# Side-chain swaps in a minibinder against a bacterial DUF2190 domain-containing protein

The target is a bacterial DUF2190 domain-containing protein, possibly one domain of a longer chain. Its binding site is a surface of β-strands and adjoining loops, where tyrosines and aliphatic side chains lie beside polar and basic ones.

Target sequence: MAGSAMTFTEVTYGTIKKIKAAWVSDDATGAVSGTTANYYDGRLIGAVTVPDGSAAPTDNYDIAVNDSDGVDVALGALADRDTMNTEYRAEASMAGVANSKLTIAVTNAGNSKKGALYLYIR

Starting 65-residue binder: MSGLSDDELIMFMMAHMEQANKNGKNPKELHEIFEKVFEASPEEREELAREFQELYERDYKEDDQ

A model of the two together, with the target as the first chain:
Amino acid sequence: MAGSAMTFTEVTYGTIKKIKAAWVSDDATGAVSGTTANYYDGRLIGAVTVPDGSAAPTDNYDIAVNDSDGVDVALGALADRDTMNTEYRAEASMAGVANSKLTIAVTNAGNSKKGALYLYIR
Amino acid sequence: MSGLSDDELIMFMMAHMEQANKNGKNPKELHEIFEKVFEASPEEREELAREFQELYERDYKEDDQ
């Protein structure tokens, strides 16, 4: 496995859980995935995608947030991300999470690139 | 900002980041402040909320050209 990584951190504030996925894409495929250790049950109320400031992904990189049934609970809202921008996507574009781990899949990011995904679940 | 519950503060800040995007702005700096709220003491949260609001009003409102 050539250089890919995904690290999860979680903080709860009030009823809202923040999940940060810091990722490094593979050095050959431009992809990386990782699965949370915890199960979540709630609504995905927002997401923020953050390209790295120095190792920014290829423009129009894609992120999916898959539940345990293989459904992208972001409903495609995190596809085609702009490498120059931090981008916020609101609850209206997203689905609920029912007792599921989340598998974050980044694709088309370019080789050995970095970024972060922030998920907010309530 | 004073007197908001934890959830109300988070939803307030998220709504403003959404509006910044609708206004054609990159909400990077707003998000940076927002992320500090998750680790902050109650006193720090009040200051962060003021900083967020001031930044929003200064740089993220709709351009009227």
């Amino acid at each position: 496995m050539a250089g890919s990584a995904m690290t999860f951190t979680e903080v709860t504030y009030g009823t809202i859980k923040k999940i940060k996925a810091a990722w490094v894409s593979d050095d050959a495929t431009g992809a990386v995935s990782g699965t949370t250790a915890n199960y979540y049950d709630g609504r995905l109320i927002g997401a923020v995608t953050v390209p790295d400031g120095s190792a920014a992904p290829t423009d129009n990189y894609d992120i999916a947030v898959n539940d345990s049934d293989g459904v992208d609970v972001a409903l495609g809202a995190l596809a085609d991300r702009d490498t120059m921008n931090t981008e916020y996507r609101a609850e209206a574009s997203m689905a609920g999470v029912a007792n599921s781990k989340l598998t974050i899949a980044v694709t088309n990011a370019g080789n050995s690139k970095k970024g972060a995904l922030y998920l907010y679940i309530r | 900002m004073s007197g908001l519950s934890d959830d109300e503060l988070i939803m307030f800040m998220m709504a403003h980041m959404e509006q910044a995007n609708k206004n054609g702005k990159n909400p990077k700096e707003l998000h940076e402040i927002f992320e500090k709220v998750f680790e902050a003491s109650p006193e720090e949260r009040e200051e962060l909320a003021r900083e967020f609001q001031e930044l929003y009003e200064r740089d993220y409102k709709e351009d009227d050209q």

All structures and binding outcomes here come from computation, and none from experiment.

The binder has three helices. Helix 1 runs from target Tyr13 and Thr15 to Tyr88, the following loop meets target Asn85 and Thr86, and helix 2 covers target Lys18, Val48, Tyr118 and Tyr120. Each mutant is made from, and compared with, the best design so far, called the working design.

## 1. E18D/E39N

E18D/E39N leaves predicted affinity about the same, and neither swap is kept. Shortening binder Glu18 in helix 1 preserves packing on target Tyr88 but gives up Ala90. Binder residue 39, in helix 2, only grazes target Val11 as either glutamate or asparagine.

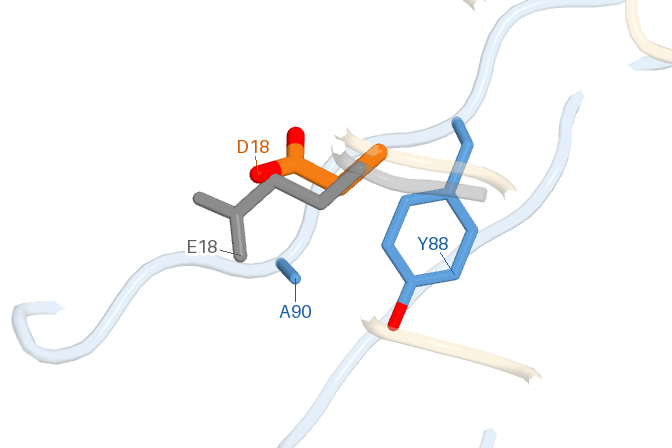
E18D beside target Tyr88 and Ala90, with the old side chain gray, the new one orange and target residues blue. Each close-up shows one of several predicted models, with close polar atoms joined by dashes; a bond that most other predictions lack is treated as absent in the text.

## 2. K28M/R45Y

With K28M/R45Y, predicted binding is weaker, and the starting design stays. Binder Lys28 in helix 2 packs on target Thr86, while binder Arg45 in helix 3 packs on and hydrogen-bonds to target Tyr13. The mutant cannot be placed reliably, so what replaces these contacts is unknown.

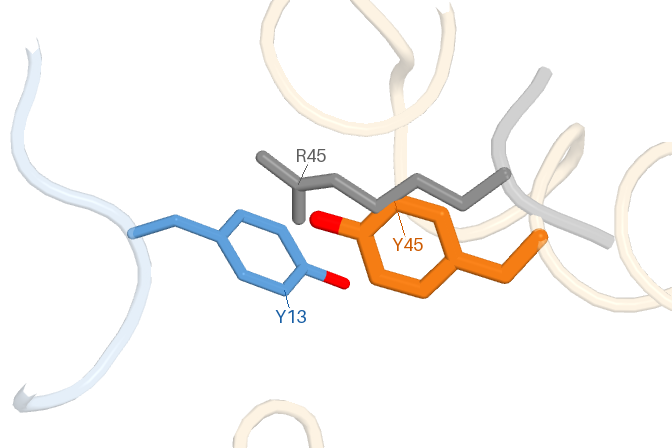
R45Y beside target Tyr13.

## 3. H31F

H31F greatly increases predicted affinity and becomes the working design. In helix 2, binder His31 packs on target Val48 and Tyr118 and hydrogen-bonds to Tyr120. Phenylalanine gives up that bond, keeps the packing and also reaches target Val50, so a nonpolar ring appears to suit this hydrophobic patch. Helix 1 contacts also change: binder Ile10 and Met13 now meet target Tyr120, while binder Glu18 leaves target Tyr88 and Ala90.

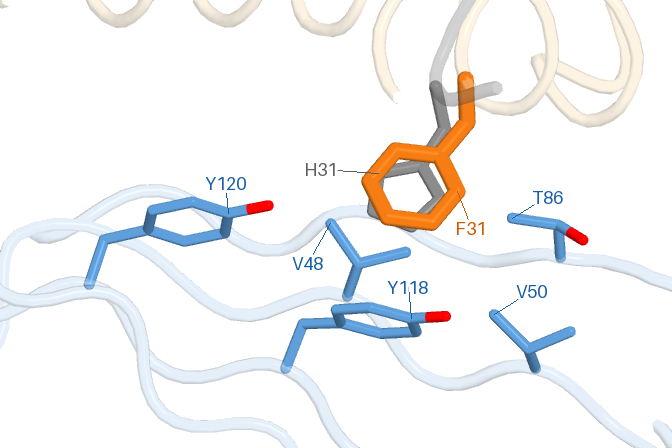
H31F among target Val48, Val50, Thr86, Tyr118 and Tyr120.

## 4. P27I/F34M/F38L/E47R

Predicted binding is stronger for P27I/F34M/F38L/E47R, and all four swaps are carried forward. In the binder loop, Pro27 touches only target Thr86. Isoleucine extends the packing to target Glu87 and Tyr88 and, having the backbone NH that proline lacks, forms a backbone hydrogen bond with Thr86.

In helix 2, binder Met34 reaches target Tyr120, where Phe34 had no lasting contact, and Leu38 takes over the packing of Phe38 on target Tyr13. Binder residue 47 stays off the interface. No swap can be credited alone.

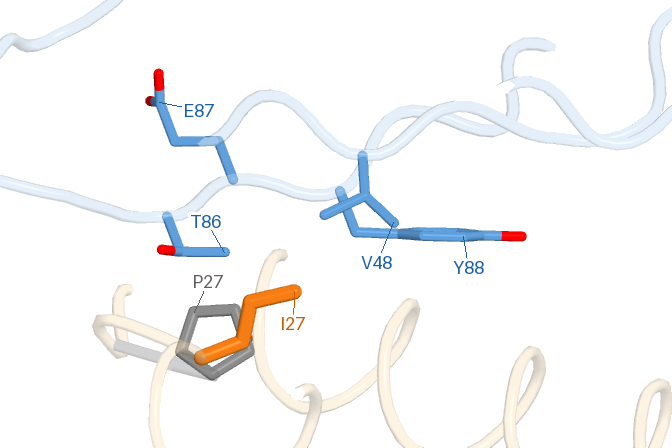
P27I with target Val48, Thr86, Glu87 and Tyr88.

## 5. E18D/N26R/F31L/L38Y

E18D/N26R/F31L/L38Y sharply decreases predicted affinity and is discarded. Binder Leu31 keeps target Val48 and Tyr118 but loses Val50 and Thr86. Of the loop hydrogen bonds made by binder Asn26, arginine retains only that to the target Met84 backbone, and binder Ile27 loses its backbone bond too. Binder Asp18 still meets target Tyr88, and binder Tyr38 spreads onto target Val11, Lys18 and Tyr120. That wider contact may fail to offset the losses.

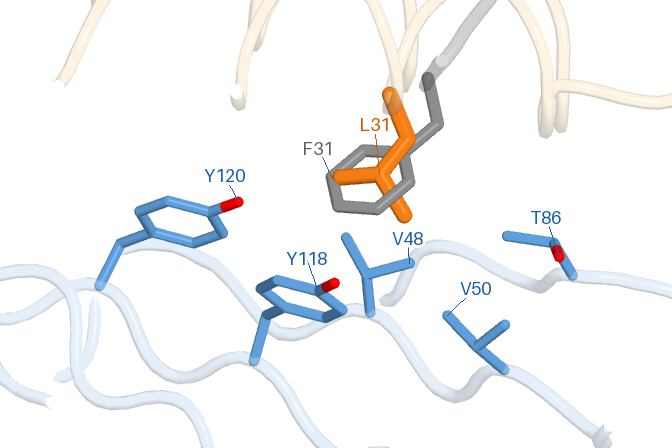
F31L among target Val48, Val50, Thr86, Tyr118 and Tyr120.

## 6. I10V/E35Q

Predicted binding is essentially unchanged by I10V/E35Q, which is not adopted. Valine at binder position 10 still packs on target Tyr13 and Ile16. Binder Gln35 replaces the Glu35 salt bridge to target Lys18 with hydrogen bonds to Lys18 and Tyr120, suggesting that a neutral polar group of equal reach can serve.

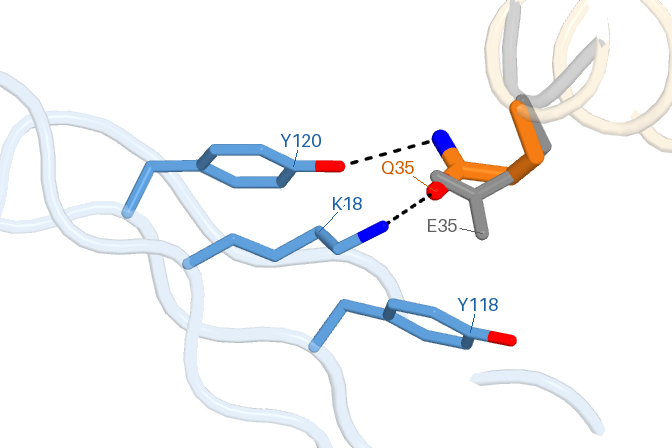
E35Q near target Lys18, Tyr118 and Tyr120.

## 7. M11L/N21A/N26P/E46I

For M11L/N21A/N26P/E46I, predicted affinity decreases, so the working design stands. Binder Leu11 packs on target Ile16, which Met11 only brushes, and binder residue 46 remains out of contact. However, binder Ala21 and Pro26 cannot make the asparagines' hydrogen bonds to target Tyr88 and to Met84, Asn85 and Thr86, respectively. Losing these polar anchors plausibly outweighs the new packing.

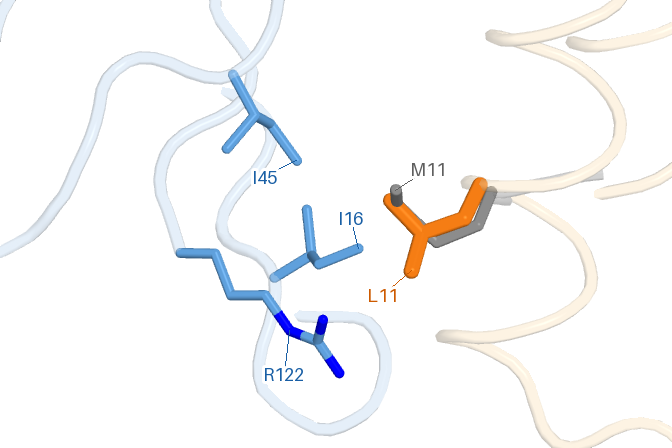
M11L near target Ile16, Ile45 and Arg122.

## 8. D6H/D7Y/N26Y/F31T

D6H/D7Y/N26Y/F31T gives much weaker predicted binding and is dropped. Binder Asp6 rests on target Tyr13, and binder Asp7 hydrogen-bonds to target Thr15 and pairs with Arg122. The mutant replaces both, along with the Asn26 loop anchor and the Phe31 ring. It has no dependable modelled position, and the blame cannot be apportioned.

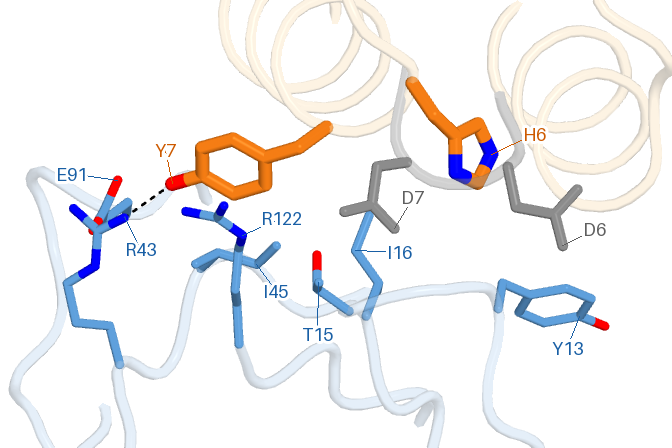
D7Y and D6H with target residues including Tyr13, Thr15, Ile16 and Arg122.

## 9. M17E/L38K

Predicted affinity decreases steeply with M17E/L38K, and neither swap is retained. Binder Met17 and Leu38 pack on target Tyr88 and Tyr13, respectively, and both become charged. The cost of burying charges against aromatic rings is a possible cause, though the mutant's placement is too uncertain to show it.

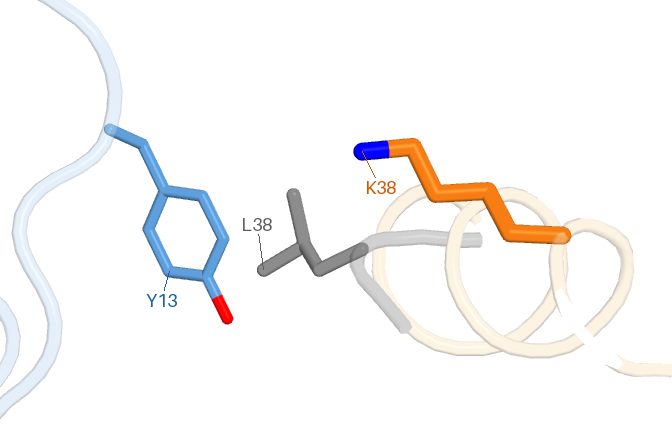
L38K, overlaid on the working design's pose, beside target Tyr13.

## 10. F31Y

F31Y makes predicted binding weaker, so phenylalanine stays. Binder Tyr31 keeps target Val48 and Tyr118, and packs on and hydrogen-bonds to Tyr120, but loses Val50 and Thr86. The added hydroxyl seems to shift the ring to a less favorable position, for which the hydrogen bond does not compensate.

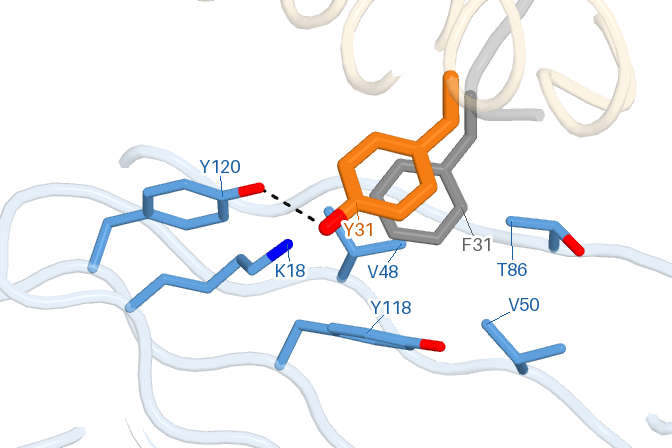
F31Y among target Lys18, Val48, Val50, Thr86, Tyr118 and Tyr120.

## 11. N21M/L38E

N21M/L38E decreases predicted affinity and is set aside. Binder Glu38 stays on target Tyr13 and adds a salt bridge to Lys18 and hydrogen bonds to Tyr13 and Tyr120. Binder Met21 packs on target Glu87 but loses Tyr88 and its backbone hydrogen bond, while binder Asn26 loses its bonds to the target backbone. Either those losses or the cost of desolvating Glu38 could explain the result.

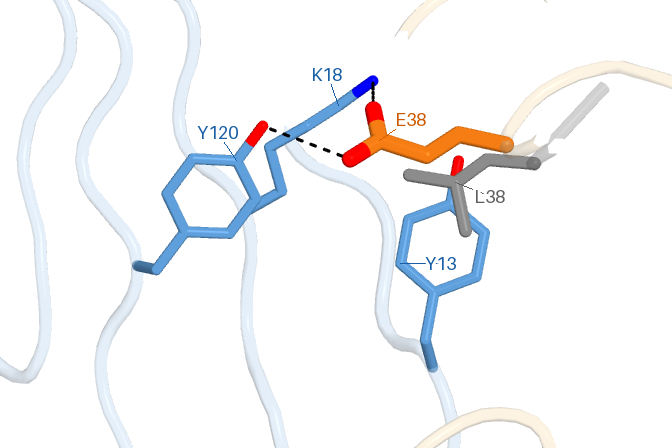
L38E with target Tyr13, Lys18 and Tyr120.

## 12. N26R/R45K

With N26R/R45K, predicted affinity increases, and this mutant becomes the working design. Binder Arg26 keeps the hydrogen bond and packing with target Asn85 but drops the backbone bonds to Met84 and Thr86. Binder residue 45 has no persistent contact before or after. Elsewhere, binder Lys28 and Glu35 gain packing on target Thr86 and Tyr118, respectively, while binder Ile27 loses its backbone bond. These contacts do not readily explain the gain.

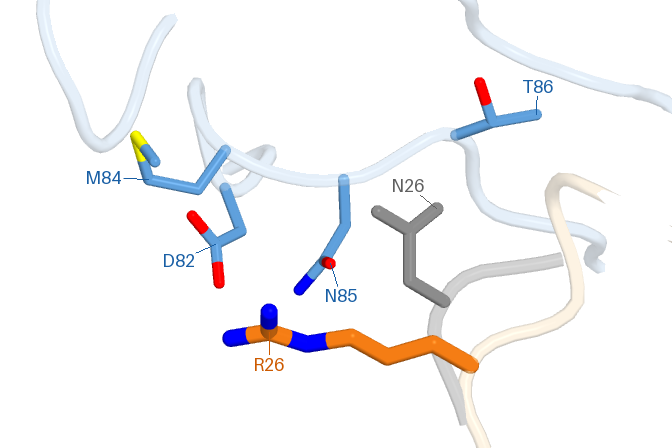
N26R near target Asp82, Met84, Asn85 and Thr86.

## 13. E35W/E39W

Predicted binding is far weaker for E35W/E39W, which is not kept. Binder Glu35 pairs with target Lys18, packs on Tyr118 and hydrogen-bonds to Tyr120, whereas binder Glu39 is peripheral. Tryptophans remove the charges and may crowd this edge of the site, but no trustworthy bound structure emerges to check this.

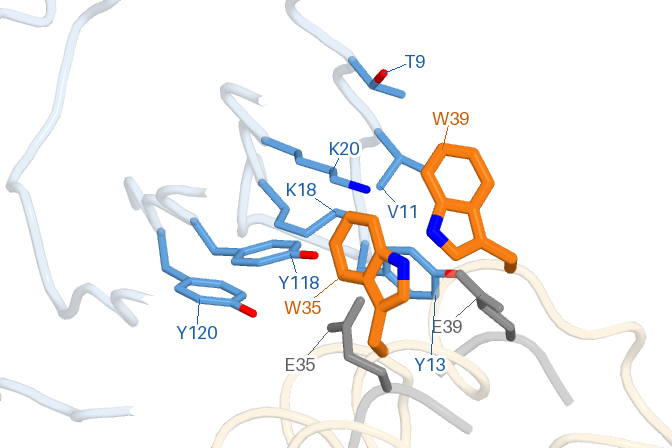
E35W and E39W with target residues including Tyr13, Lys18, Tyr118 and Tyr120.

## 14. E39D

E39D has no clear effect on predicted affinity, and glutamate is retained. Binder Glu39 only skims target Tyr13 and Lys18, and the shorter aspartate skims Tyr13 alone, so there is probably little to lose.

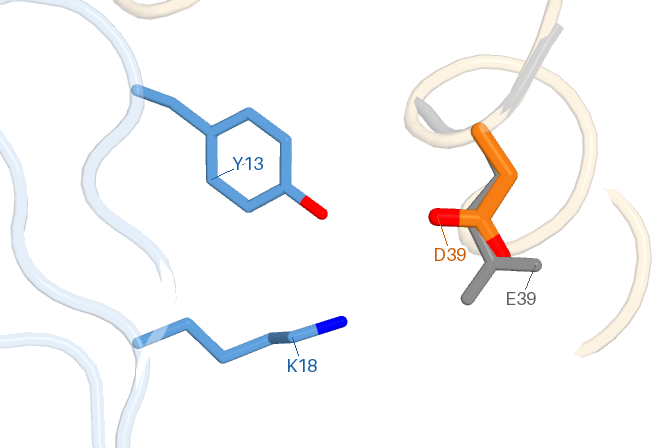
E39D near target Tyr13 and Lys18.

## 15. N21E/F31H

N21E/F31H yields stronger predicted binding, and both swaps enter the working design. Binder Glu21 preserves the asparagine's hydrogen bond to the target Tyr88 backbone, packs on Glu87 and Tyr88, and forms a salt bridge with Arg89. Binder His31 packs on target Val48, Thr86 and Tyr118, just as Phe31 does in the preceding design. Because histidine fared much worse than phenylalanine in mutant 3, Glu21 is the likelier source of the gain, although it is not tested alone.

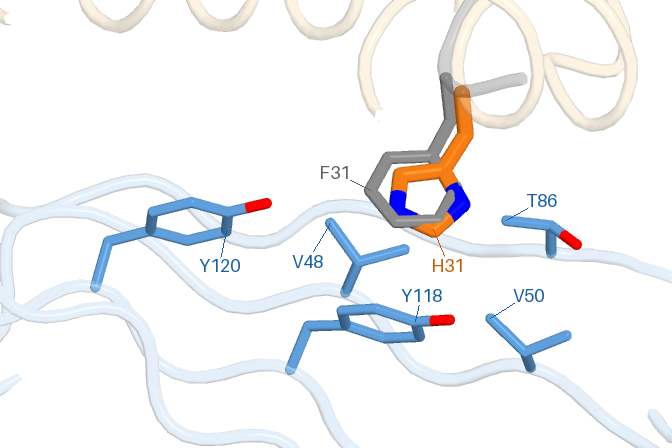
F31H among target Val48, Val50, Thr86, Tyr118 and Tyr120.

## 16. R26H

Predicted affinity holds about level with R26H, so arginine stays. Both side chains in the binder loop pack on and hydrogen-bond to target Asn85, suggesting that this contact does not need a full positive charge.

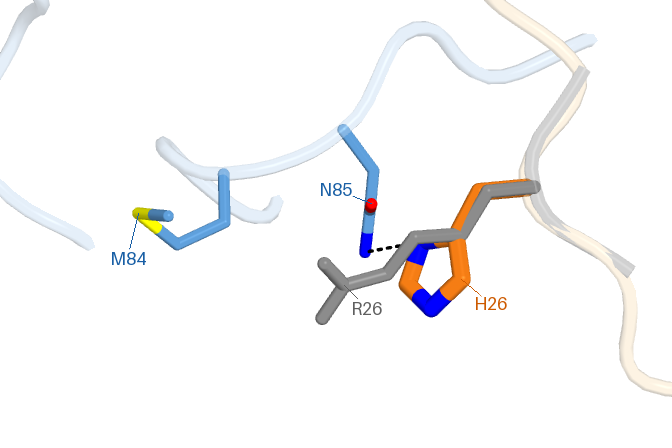
R26H near target Met84 and Asn85.

## 17. I27M/E35S

I27M/E35S causes a large decrease in predicted affinity and is not adopted. Binder Ser35 loses the glutamate's contacts with target Lys18, Tyr118 and Tyr120, presumably for lack of reach, although binder Glu39 now pairs with Lys18. Binder Met27 keeps target Thr86 and Tyr88 but loses Glu87, and binder Glu21 loses its bond to the Tyr88 backbone. Both ends of the interface may contribute.

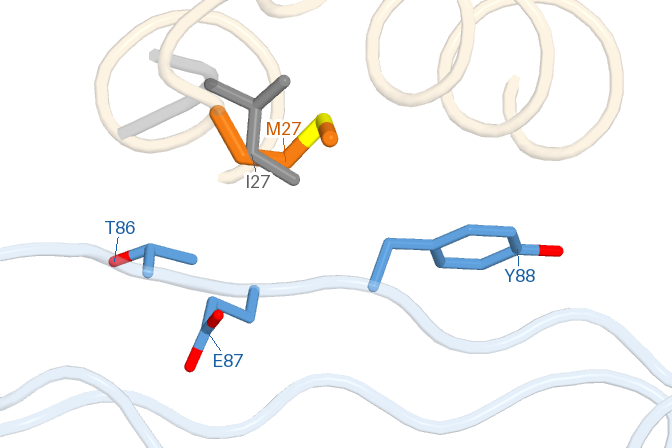
I27M beside target Thr86, Glu87 and Tyr88.

## 18. E21D/I27L

Under E21D/I27L, predicted binding is weaker, and the working design is unchanged. Binder Leu27 touches the same target residues as isoleucine: Thr86, Glu87 and Tyr88. Binder Asp21, one methylene shorter than glutamate, only grazes target Tyr88 and Arg89, losing the hydrogen bond and salt bridge. That shortening is the more plausible cause.

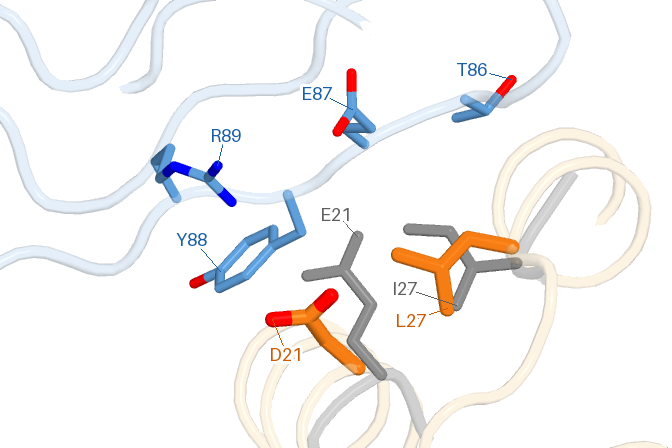
I27L and E21D with target Thr86, Glu87, Tyr88 and Arg89.

## The resulting design and what the target favors

Mutant 15 is the best overall, with a confidently modelled interface and much stronger predicted binding than the start. It carries N21E/N26R/P27I/F34M/F38L/R45K/E47R, with position 31 back at histidine.

Final binder sequence: MSGLSDDELIMFMMAHMEQAEKNGKRIKELHEIMEKVLEASPEEKERLAREFQELYERDYKEDDQ

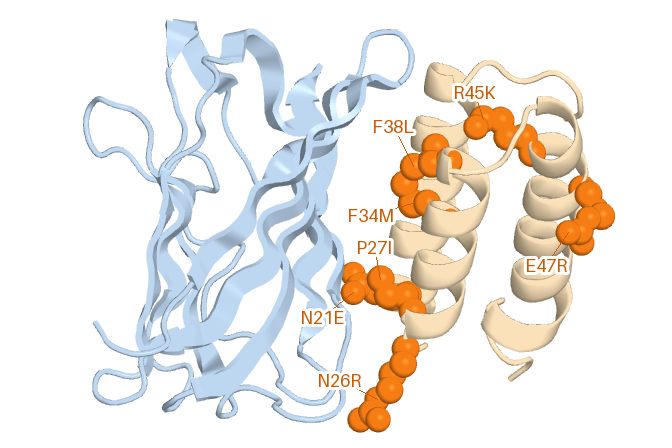
The final complex, with the target pale blue, the binder pale orange and side chains that differ from the start as orange spheres.

The predictions favor a hydrophobic center, with binder Ile10, Met14, Met17, Ile27, Met34 and Leu38 covering target Tyr13, Ile16, Ile45, Tyr88 and Tyr120. Binder position 31 suits a compact aromatic ring against target Val48 and Tyr118. Phenylalanine beats both histidine and tyrosine in single swaps, although histidine serves alongside Glu21.

At the rim, the predictions favor polar side chains with enough reach: binder Glu21 for target Arg89 and the Tyr88 backbone, and glutamate or glutamine at binder position 35 for target Lys18 and Tyr120. Arginine or histidine at binder position 26 engages target Asn85, and binder Asp7 holds target Thr15. Binder position 39 tolerates conservative changes.

The changes to avoid are tyrosine at binder position 31 and, judging only from combined swaps, leucine or threonine at 31, short or nonpolar residues at 21, serine or tryptophan at 35, and charges at 17 or 38. An added hydrogen bond or salt bridge does not by itself ensure stronger predicted binding.